# Side-chain swaps in a minibinder against phycocyanobilin lyase alpha subunit

A phenylalanine in the target's first helix stands out in a site lined largely with alanine, valine and leucine. The target is the alpha subunit of a cyanobacterial phycocyanobilin lyase, and the binder is a helical miniprotein of 74 residues. All structures and binding effects here are model predictions, and experiments might show otherwise.

Target sequence: MIEPFVEHFVPKVQFAAARALYQLTENPMYGERLVKGLQEKTLQVRRSALMDLGAIGYLEAVDAIAKTLAENSLKLIALKGILEHHLTKRSLTQELDNDLVHLMNLMDSLL

Starting binder: SEEEEEEEESEADDLFVDALDKSVEIFESPGLDEDSERELERIKELAAKVGGPQYAEALDRLFEEAREIIRRRQ

Predicted starting complex, target first:
Amino acid sequence: MIEPFVEHFVPKVQFAAARALYQLTENPMYGERLVKGLQEKTLQVRRSALMDLGAIGYLEAVDAIAKTLAENSLKLIALKGILEHHLTKRSLTQELDNDLVHLMNLMDSLL
Amino acid sequence: SEEEEEEEESEADDLFVDALDKSVEIFESPGLDEDSERELERIKELAAKVGGPQYAEALDRLFEEAREIIRRRQ
Repeated sequence: MIEPFVEHFVPKVQFAAARALYQLTENPMYGERLVKGLQEKTLQVRRSALMDLGAIGYLEAVDAIAKTLAENSLKLIALKGILEHHLTKRSLTQELDNDLVHLMNLMDSLL
Repeated sequence: SEEEEEEEESEADDLFVDALDKSVEIFESPGLDEDSERELERIKELAAKVGGPQYAEALDRLFEEAREIIRRRQ
């Protein structure tokens, strides 16, 4: 899904808009737009998507991050960023989060 | 010329990306006051000056969406 108000702009702007909107709204449609960047042909685009996904803490991206064709070191940086993001957002009424356990297992697998 | 127009569009795109990042910082700051609202307006005005009205319109739509979601969570 492409965000309508930036659909006529170049991909760099569209990715930046998705990053900003996810940070402000946490709507997964914007995180998924960045996940599509992990499938781009250009390595530098995939690297930028890794950095964006780690910075915004998009937990649903972790499987795509692990699978993308890029350096394991950058994948680990992105996954660590996602983990840190969610550890700092934990509330007093915390539940066991199977998604965070899965993330940690993915990080172990990339060593 | 075409080269000058292409460079101006690239600069407008880069400025727009920077404007998005600044806008996120403002929205995530505690207390969205009148100074914050003035800064958001200045960001839109600069985007329009450098890139044209479509850049300011895009920022305006992003701001409206962000405000709407934030209001619903309060």

At the start, binder helix 1 ran along target V13, A16, A20 and L24, with salt bridges from binder D14 to target K12 and from binder D21 to target R19. Binder helix 3 covered that phenylalanine, F5, along with target F9, L21, L24 and T25. Each trial was built on the running best and compared with it.

## 1. Y55R and A58L

Y55R with A58L was predicted to be beneficial and became the running best. In helix 3, alanine 58 had reached only target F5, whereas leucine also met I2 and F9, plausibly filling a hydrophobic gap. Arginine 55 kept little of the tyrosine's contact with target F9. Binder E57 joined in against target F5, while binder R61 reached target I2 and hydrogen-bonded to the M1 backbone.

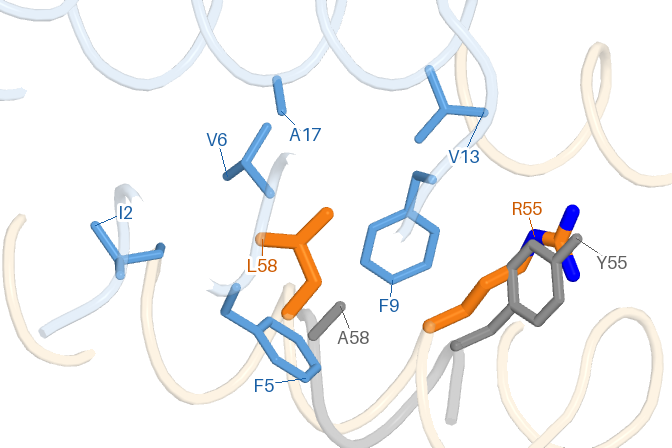
A58L and Y55R near target I2, F5 and F9, with old side chains in gray, new ones in orange and target residues in blue. These views use one predicted model apiece and draw its polar contacts as dashes; the description keeps to bonds found in a majority of the models.

## 2. S10R, F16Y and L58M

The design with S10R, F16Y and L58M ranked far lower and was dropped. Methionine 58 retained target F5 and F9 but traded I2 for V13, and binder R61 lost its backbone hydrogen bond. In helix 1, residue 10 still only grazed target K12, and tyrosine 16 stayed against V13. These modest changes did not readily explain so large a decline.

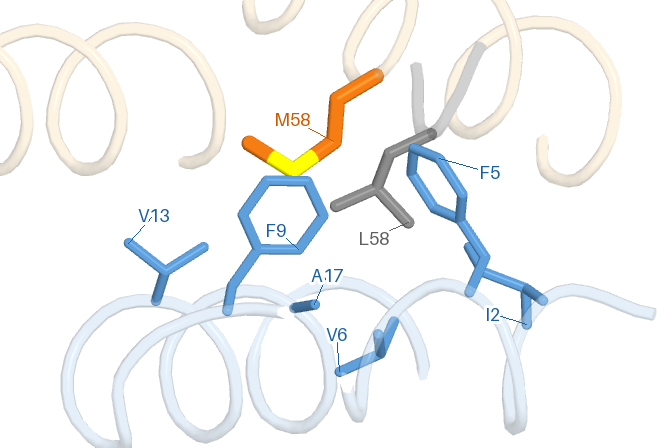
L58M beside target I2, F5, F9 and V13.

## 3. F27H and L58K

F27H and L58K together were predicted to destabilize the complex greatly, leaving the running best unchanged. The variant could not be placed reliably on the target. Binder F27 had rested against target L24, and binder L58 against I2, F5 and F9, so both swaps put polar groups where the partners were hydrophobic.

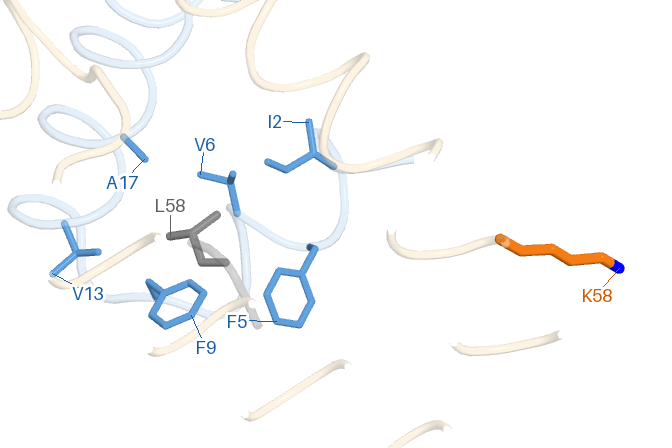
L58K near target I2, F5 and F9, with the variant laid onto the earlier design's pose.

## 4. D14W, V24W and L58M

With D14W, V24W and L58M, predicted binding was much weaker, and none was kept. No dependable binding arrangement emerged. Tryptophan 14 could not reproduce the salt bridge to target K12, and tryptophan 24 may have been too large for the valine's place among target A20, Q23 and L24.

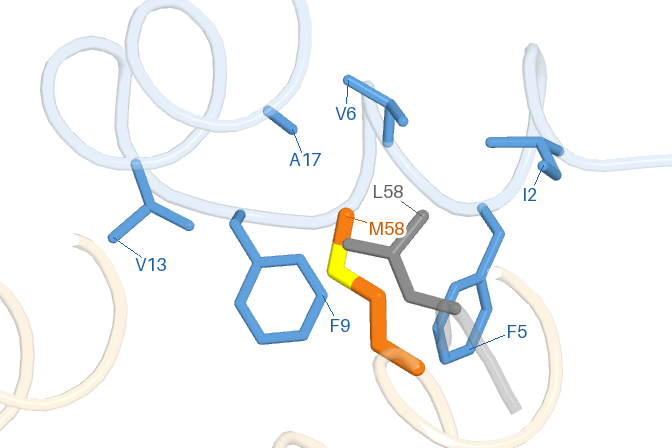
L58M with target I2, F5, F9 and V13.

## 5. V24Y, A66Y and I69Y

The V24Y, A66Y and I69Y variant was expected to be a far weaker binder and was set aside. Its position on the target was uncertain. Binder V24 and A66 had both touched target L24, with binder I69 next door at target T25. Adding tyrosines at all these sites may have crowded that end of the interface.

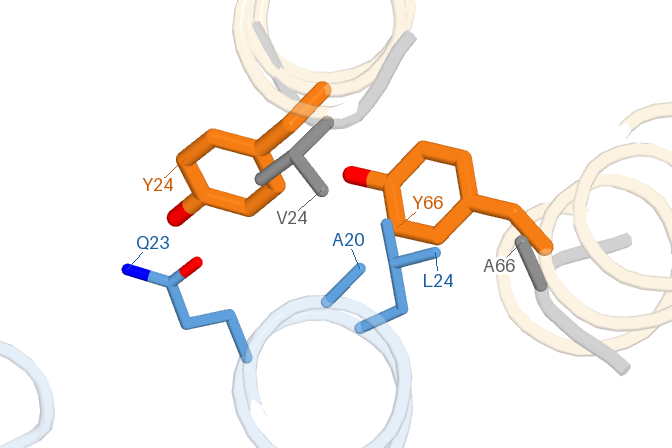
V24Y and A66Y around target A20, Q23 and L24.

## 6. D14Q, V24L and R61S

D14Q, V24L and R61S were predicted to be strongly deleterious as a set and were discarded. Again the modelled placement was unreliable. Glutamine removed the charge facing target K12, and serine was too short to match arginine's reach to target M1, I2 and F5. Leucine was another enlargement of binder position 24, though its own effect could not be separated.

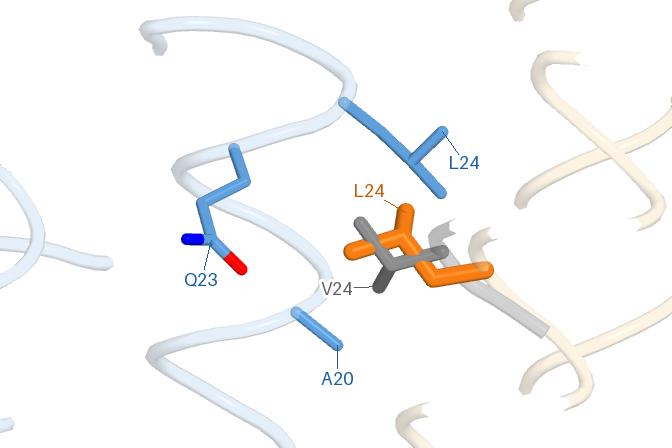
V24L next to target A20, Q23 and L24.

## 7. F16T, R55M and A66L

Combining F16T, R55M and A66L gave a design that ranked much lower, so the running best stood. There was no trustworthy complex to inspect. Threonine offered less hydrophobic surface to target V13 than binder F16 had, which was one possible cause. The other swaps altered a marginal contact with target F9 and the contact beside target L24.

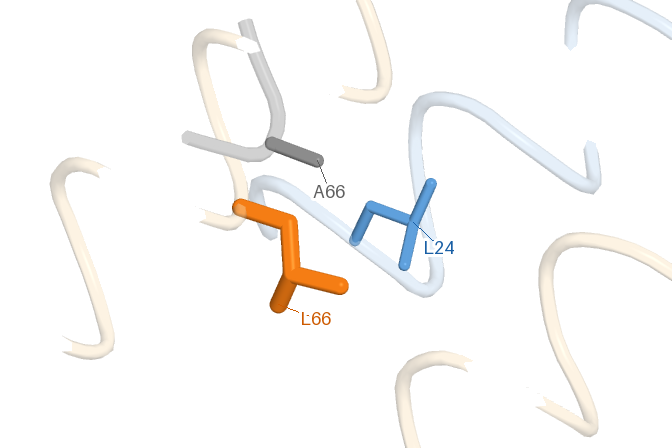
A66L beside target L24.

## 8. S10W, D13Y and L62F

S10W, D13Y and L62F were predicted to destabilize the complex severely and went no further. The binder found no well-defined position. Aromatic rings replaced small helix 1 side chains near target K12 and V13, as well as the helix 3 leucine against target L21 and L24. Excess bulk at either end was a plausible cause.

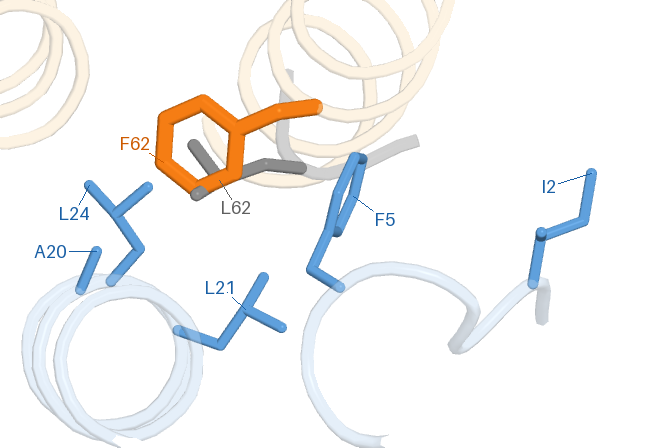
L62F near target A20, L21 and L24.

## 9. L20F and R55S

Predicted binding was far weaker with L20F and R55S, and the pair was rejected. Phenylalanine 20 kept the leucine's contacts with target A16, A17 and A20 and added F5, while serine 55 only brushed target H8. However, binder E57 lost target F5, and binder R61 lost I2 and the M1 hydrogen bond. The ring may have gained its reach by displacing helix 3.

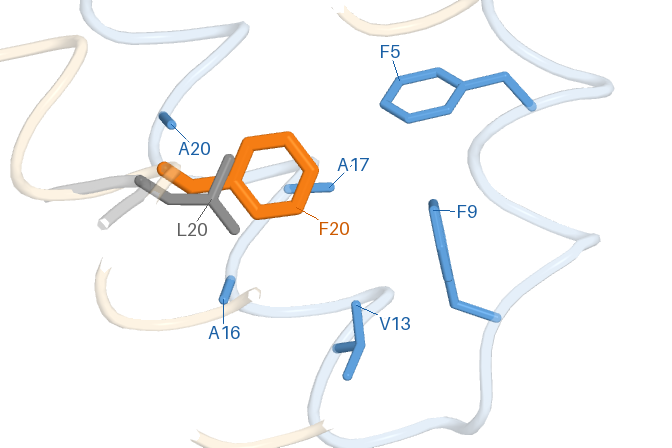
L20F among target F5, A16, A17 and A20.

## 10. L20I, Q54E and L62I

The variant carrying L20I, Q54E and L62I was expected to be a stronger binder and became the running best. Isoleucine 20 narrowed its contacts to target A16, while isoleucine 62 kept target L21 and exchanged L24 for A17. Glutamate 54 left target F5, stayed against F9 and hydrogen-bonded to H8. Binder D13 also gained target K12, and binder V17 gained V13. The new hydrogen bond, a better fit over the target's alanines, or both could have helped.

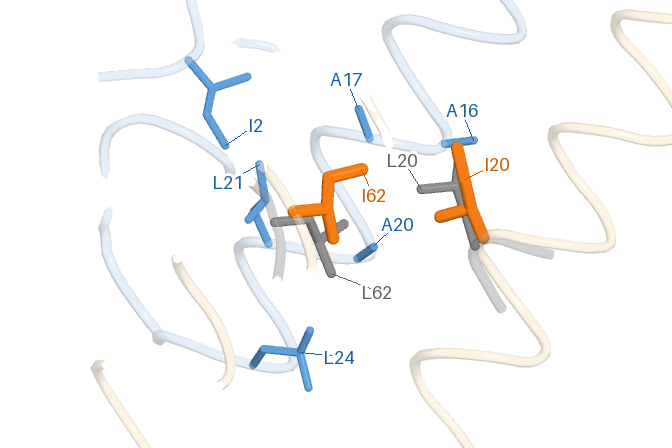
L20I and L62I facing target A16, A17, A20, L21 and L24.

## 11. I20V, L58V and E65K

I20V, L58V and E65K were predicted to be neutral overall and were not adopted. Valine 20 made only faint contact with target A16 and A20, while valine 58 held F5 and traded F9 for I2 and V6. Lysine 65 stayed against target L21 and T25 but lost the glutamate's hydrogen bond to Y30. Binder R55 gained target F9 as binder V17, F27 and E54 lost contacts, so gains and losses may have cancelled.

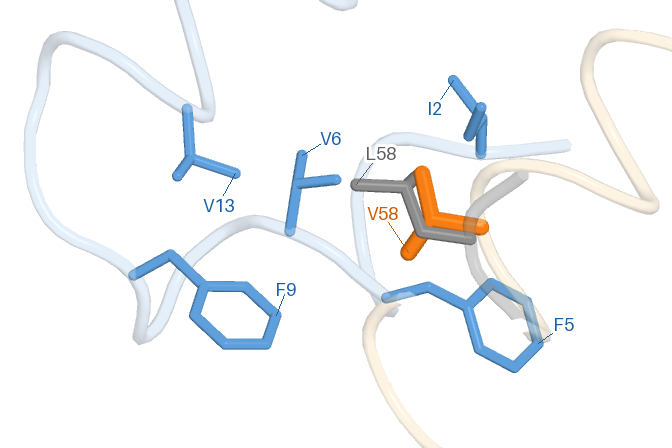
L58V near target I2, F5, V6 and F9.

## 12. F27I, R55W and E65F

With F27I, R55W and E65F the design ranked lower, and the running best remained. Tryptophan 55 settled against target F9, and phenylalanine 65 covered target L21, T25 and Y30 without the hydrogen bond. Isoleucine 27 nearly lost target L24, which binder E28 picked up, and binder V24 lost Q23. The added aromatic surface apparently did not compensate.

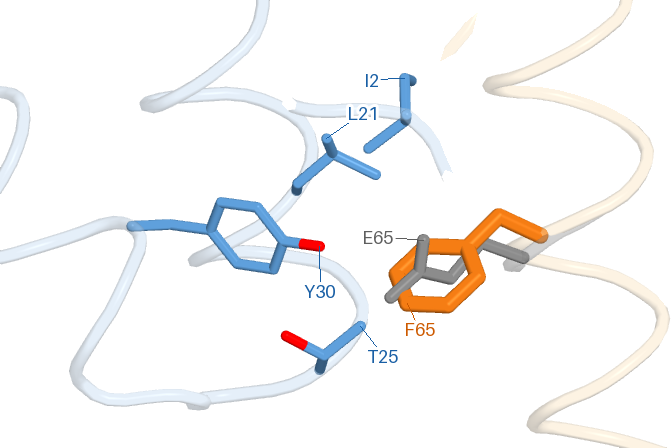
E65F against target L21, T25 and Y30.

## 13. I62Y and I69T

The I62Y and I69T pair was predicted to be highly deleterious and was left behind. Tyrosine 62 kept target L21 but shifted from A17 to A20, and threonine 69 still touched T25. Contacts disappeared between binder D13 and target K12, binder V24 and target Q23, and binder E54 and target F9. Such scattered losses suggested that the ring had unsettled the fit, echoing trial 8.

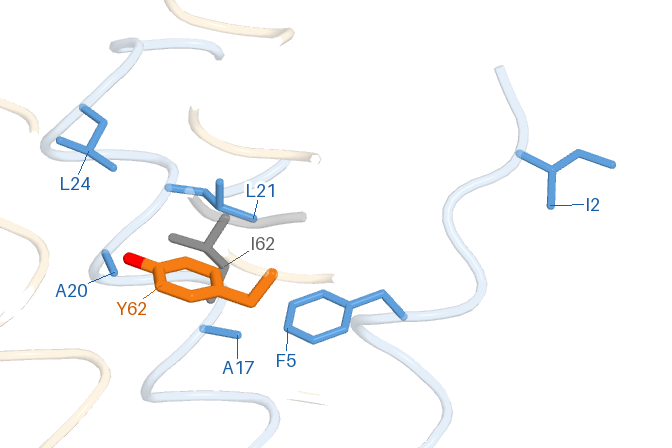
I62Y among target A17, A20 and L21.

## 14. L58F and A66W

After L58F and A66W the design ranked about level, and neither swap was carried forward. The binder shifted on the target. Phenylalanine 58 left target F9 and touched E3, F5, A17 and L21, while tryptophan 66 stayed at target L24. Binder R61 formed a salt bridge with target E3, but binder V24 lost target Q23 and L24. Bulk at these positions seemed to be accommodated by repositioning.

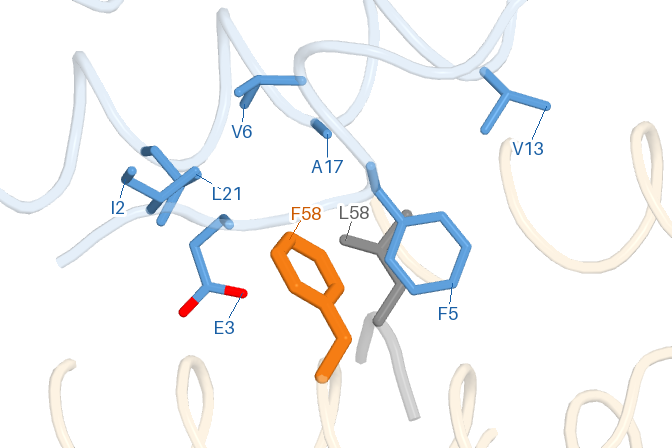
L58F with target E3, F5, A17 and L21.

## 15. R61F and I69A

R61F with I69A was predicted to stabilize the complex, making this the running best. Phenylalanine 61 kept target I2 and exchanged F5 for L21, placing an uncharged ring between hydrophobic side chains. Alanine 69 still reached target T25, and binder L58 gained A17. Binder E65 lost target Y30, including the hydrogen bond, so that bond appeared dispensable. Better hydrophobic coverage was a plausible explanation, although neither swap was tested alone.

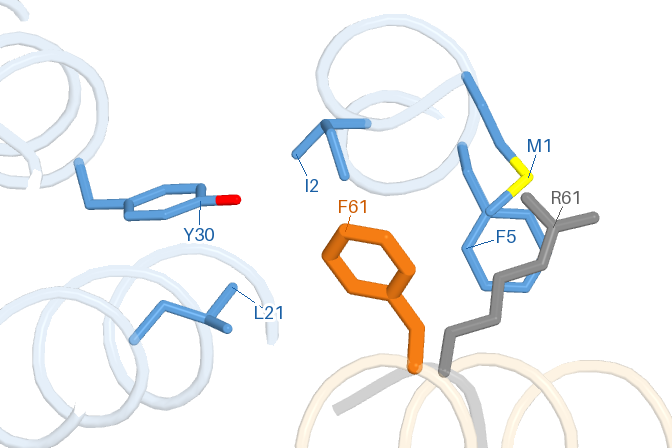
R61F near target I2, F5 and L21.

## 16. E28P and L58K

E28P and L58K gave much weaker predicted binding and were dropped. Lysine 58 retained target F9 but lost F5 and A17, consistent with a charge being unwelcome in that patch. Proline 28 gave up the glutamate's light contact with target Q23 and L24. It may also have distorted helix 1, so the lysine could not take all the blame.

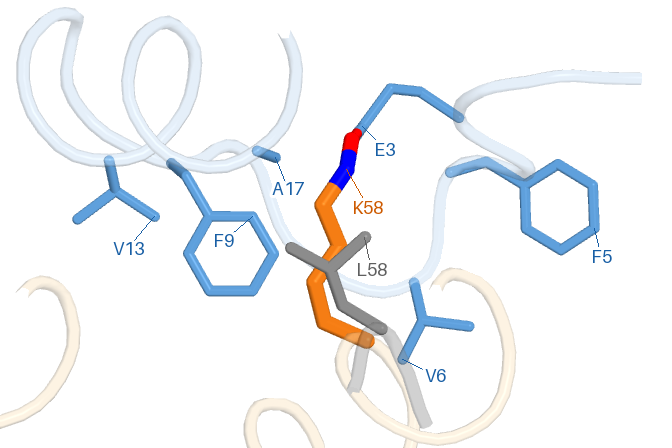
L58K beside target F5, F9 and A17.

## 17. L46E, R55G and A66G

The predicted effect of L46E, R55G and A66G was neutral, leaving the running best in place. Position 46, in helix 2, made no lasting target contact before or after. Glycine 55 skimmed target F9 as arginine had, and glycine 66 only brushed target L24. Binder F27, L58 and A69 lost target L24, F5 and T25 respectively, while binder E65 gained T25. The contacts did not explain why these losses cost so little.

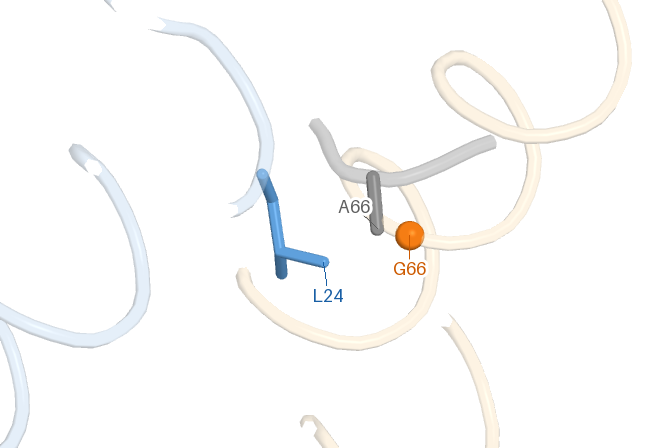
A66G next to target L24.

## 18. D21E, F61L and R72L

D21E, F61L and R72L left predicted binding essentially unchanged and were not retained. Glutamate 21 preserved the salt bridge to target R19, and position 72 stayed clear of the target. Leucine 61 held target I2 and traded L21 for F5. Binder E65 regained its hydrogen bond to target Y30 as binder L58 lost A17. Keeping the same chemical character at 21 and 61 seemed sufficient.

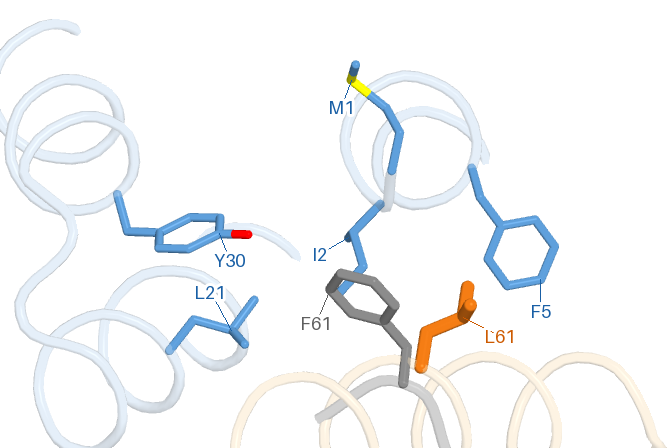
F61L near target I2, F5 and L21.

## The final design

The best design came from trial 15 and carried L20I, Q54E, Y55R, A58L, R61F, L62I and I69A. It ranked far higher than the start, with a confidently predicted interface.

Final binder: SEEEEEEEESEADDLFVDAIDKSVEIFESPGLDEDSERELERIKELAAKVGGPERAELLDFIFEEAREAIRRRQ

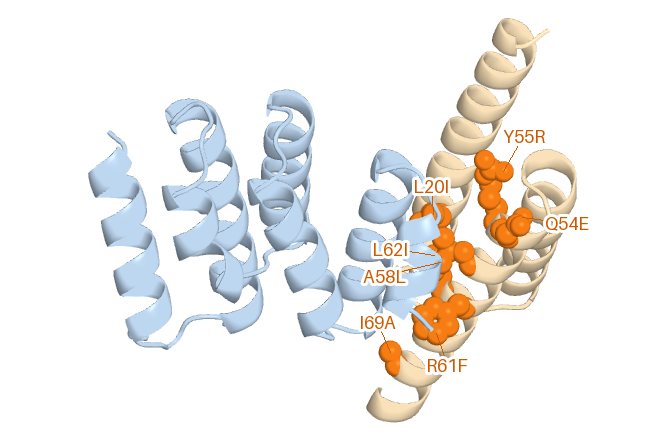
The whole final complex, with the target in pale blue, the binder in pale orange and side chains that differ from the start as orange spheres.

## What this target wants

The predictions favored hydrophobic coverage of target I2, F5, F9, A17 and L21 by binder positions 58, 61 and 62. Leucine suited 58, with valine and phenylalanine tolerated in combination. Phenylalanine or leucine served at 61, and isoleucine at 62.

On helix 1, the favored design set compact I20 and V24 against target A16 and A20 respectively, with F16 at target V13 and F27 at target L24. Around this core, binder D14 paired with target K12, an acid at 21 paired with target R19, and binder E54 lay by target H8 and F9. Alanine sufficed at 66 and 69, and position 55 needed no large side chain.

The predictions argued against lysine or methionine at binder position 58, aromatic rings at 20 or 62, anything larger than valine at 24, and loss of the acid at 14. Each appeared only alongside other swaps, so these cautions remain inferences.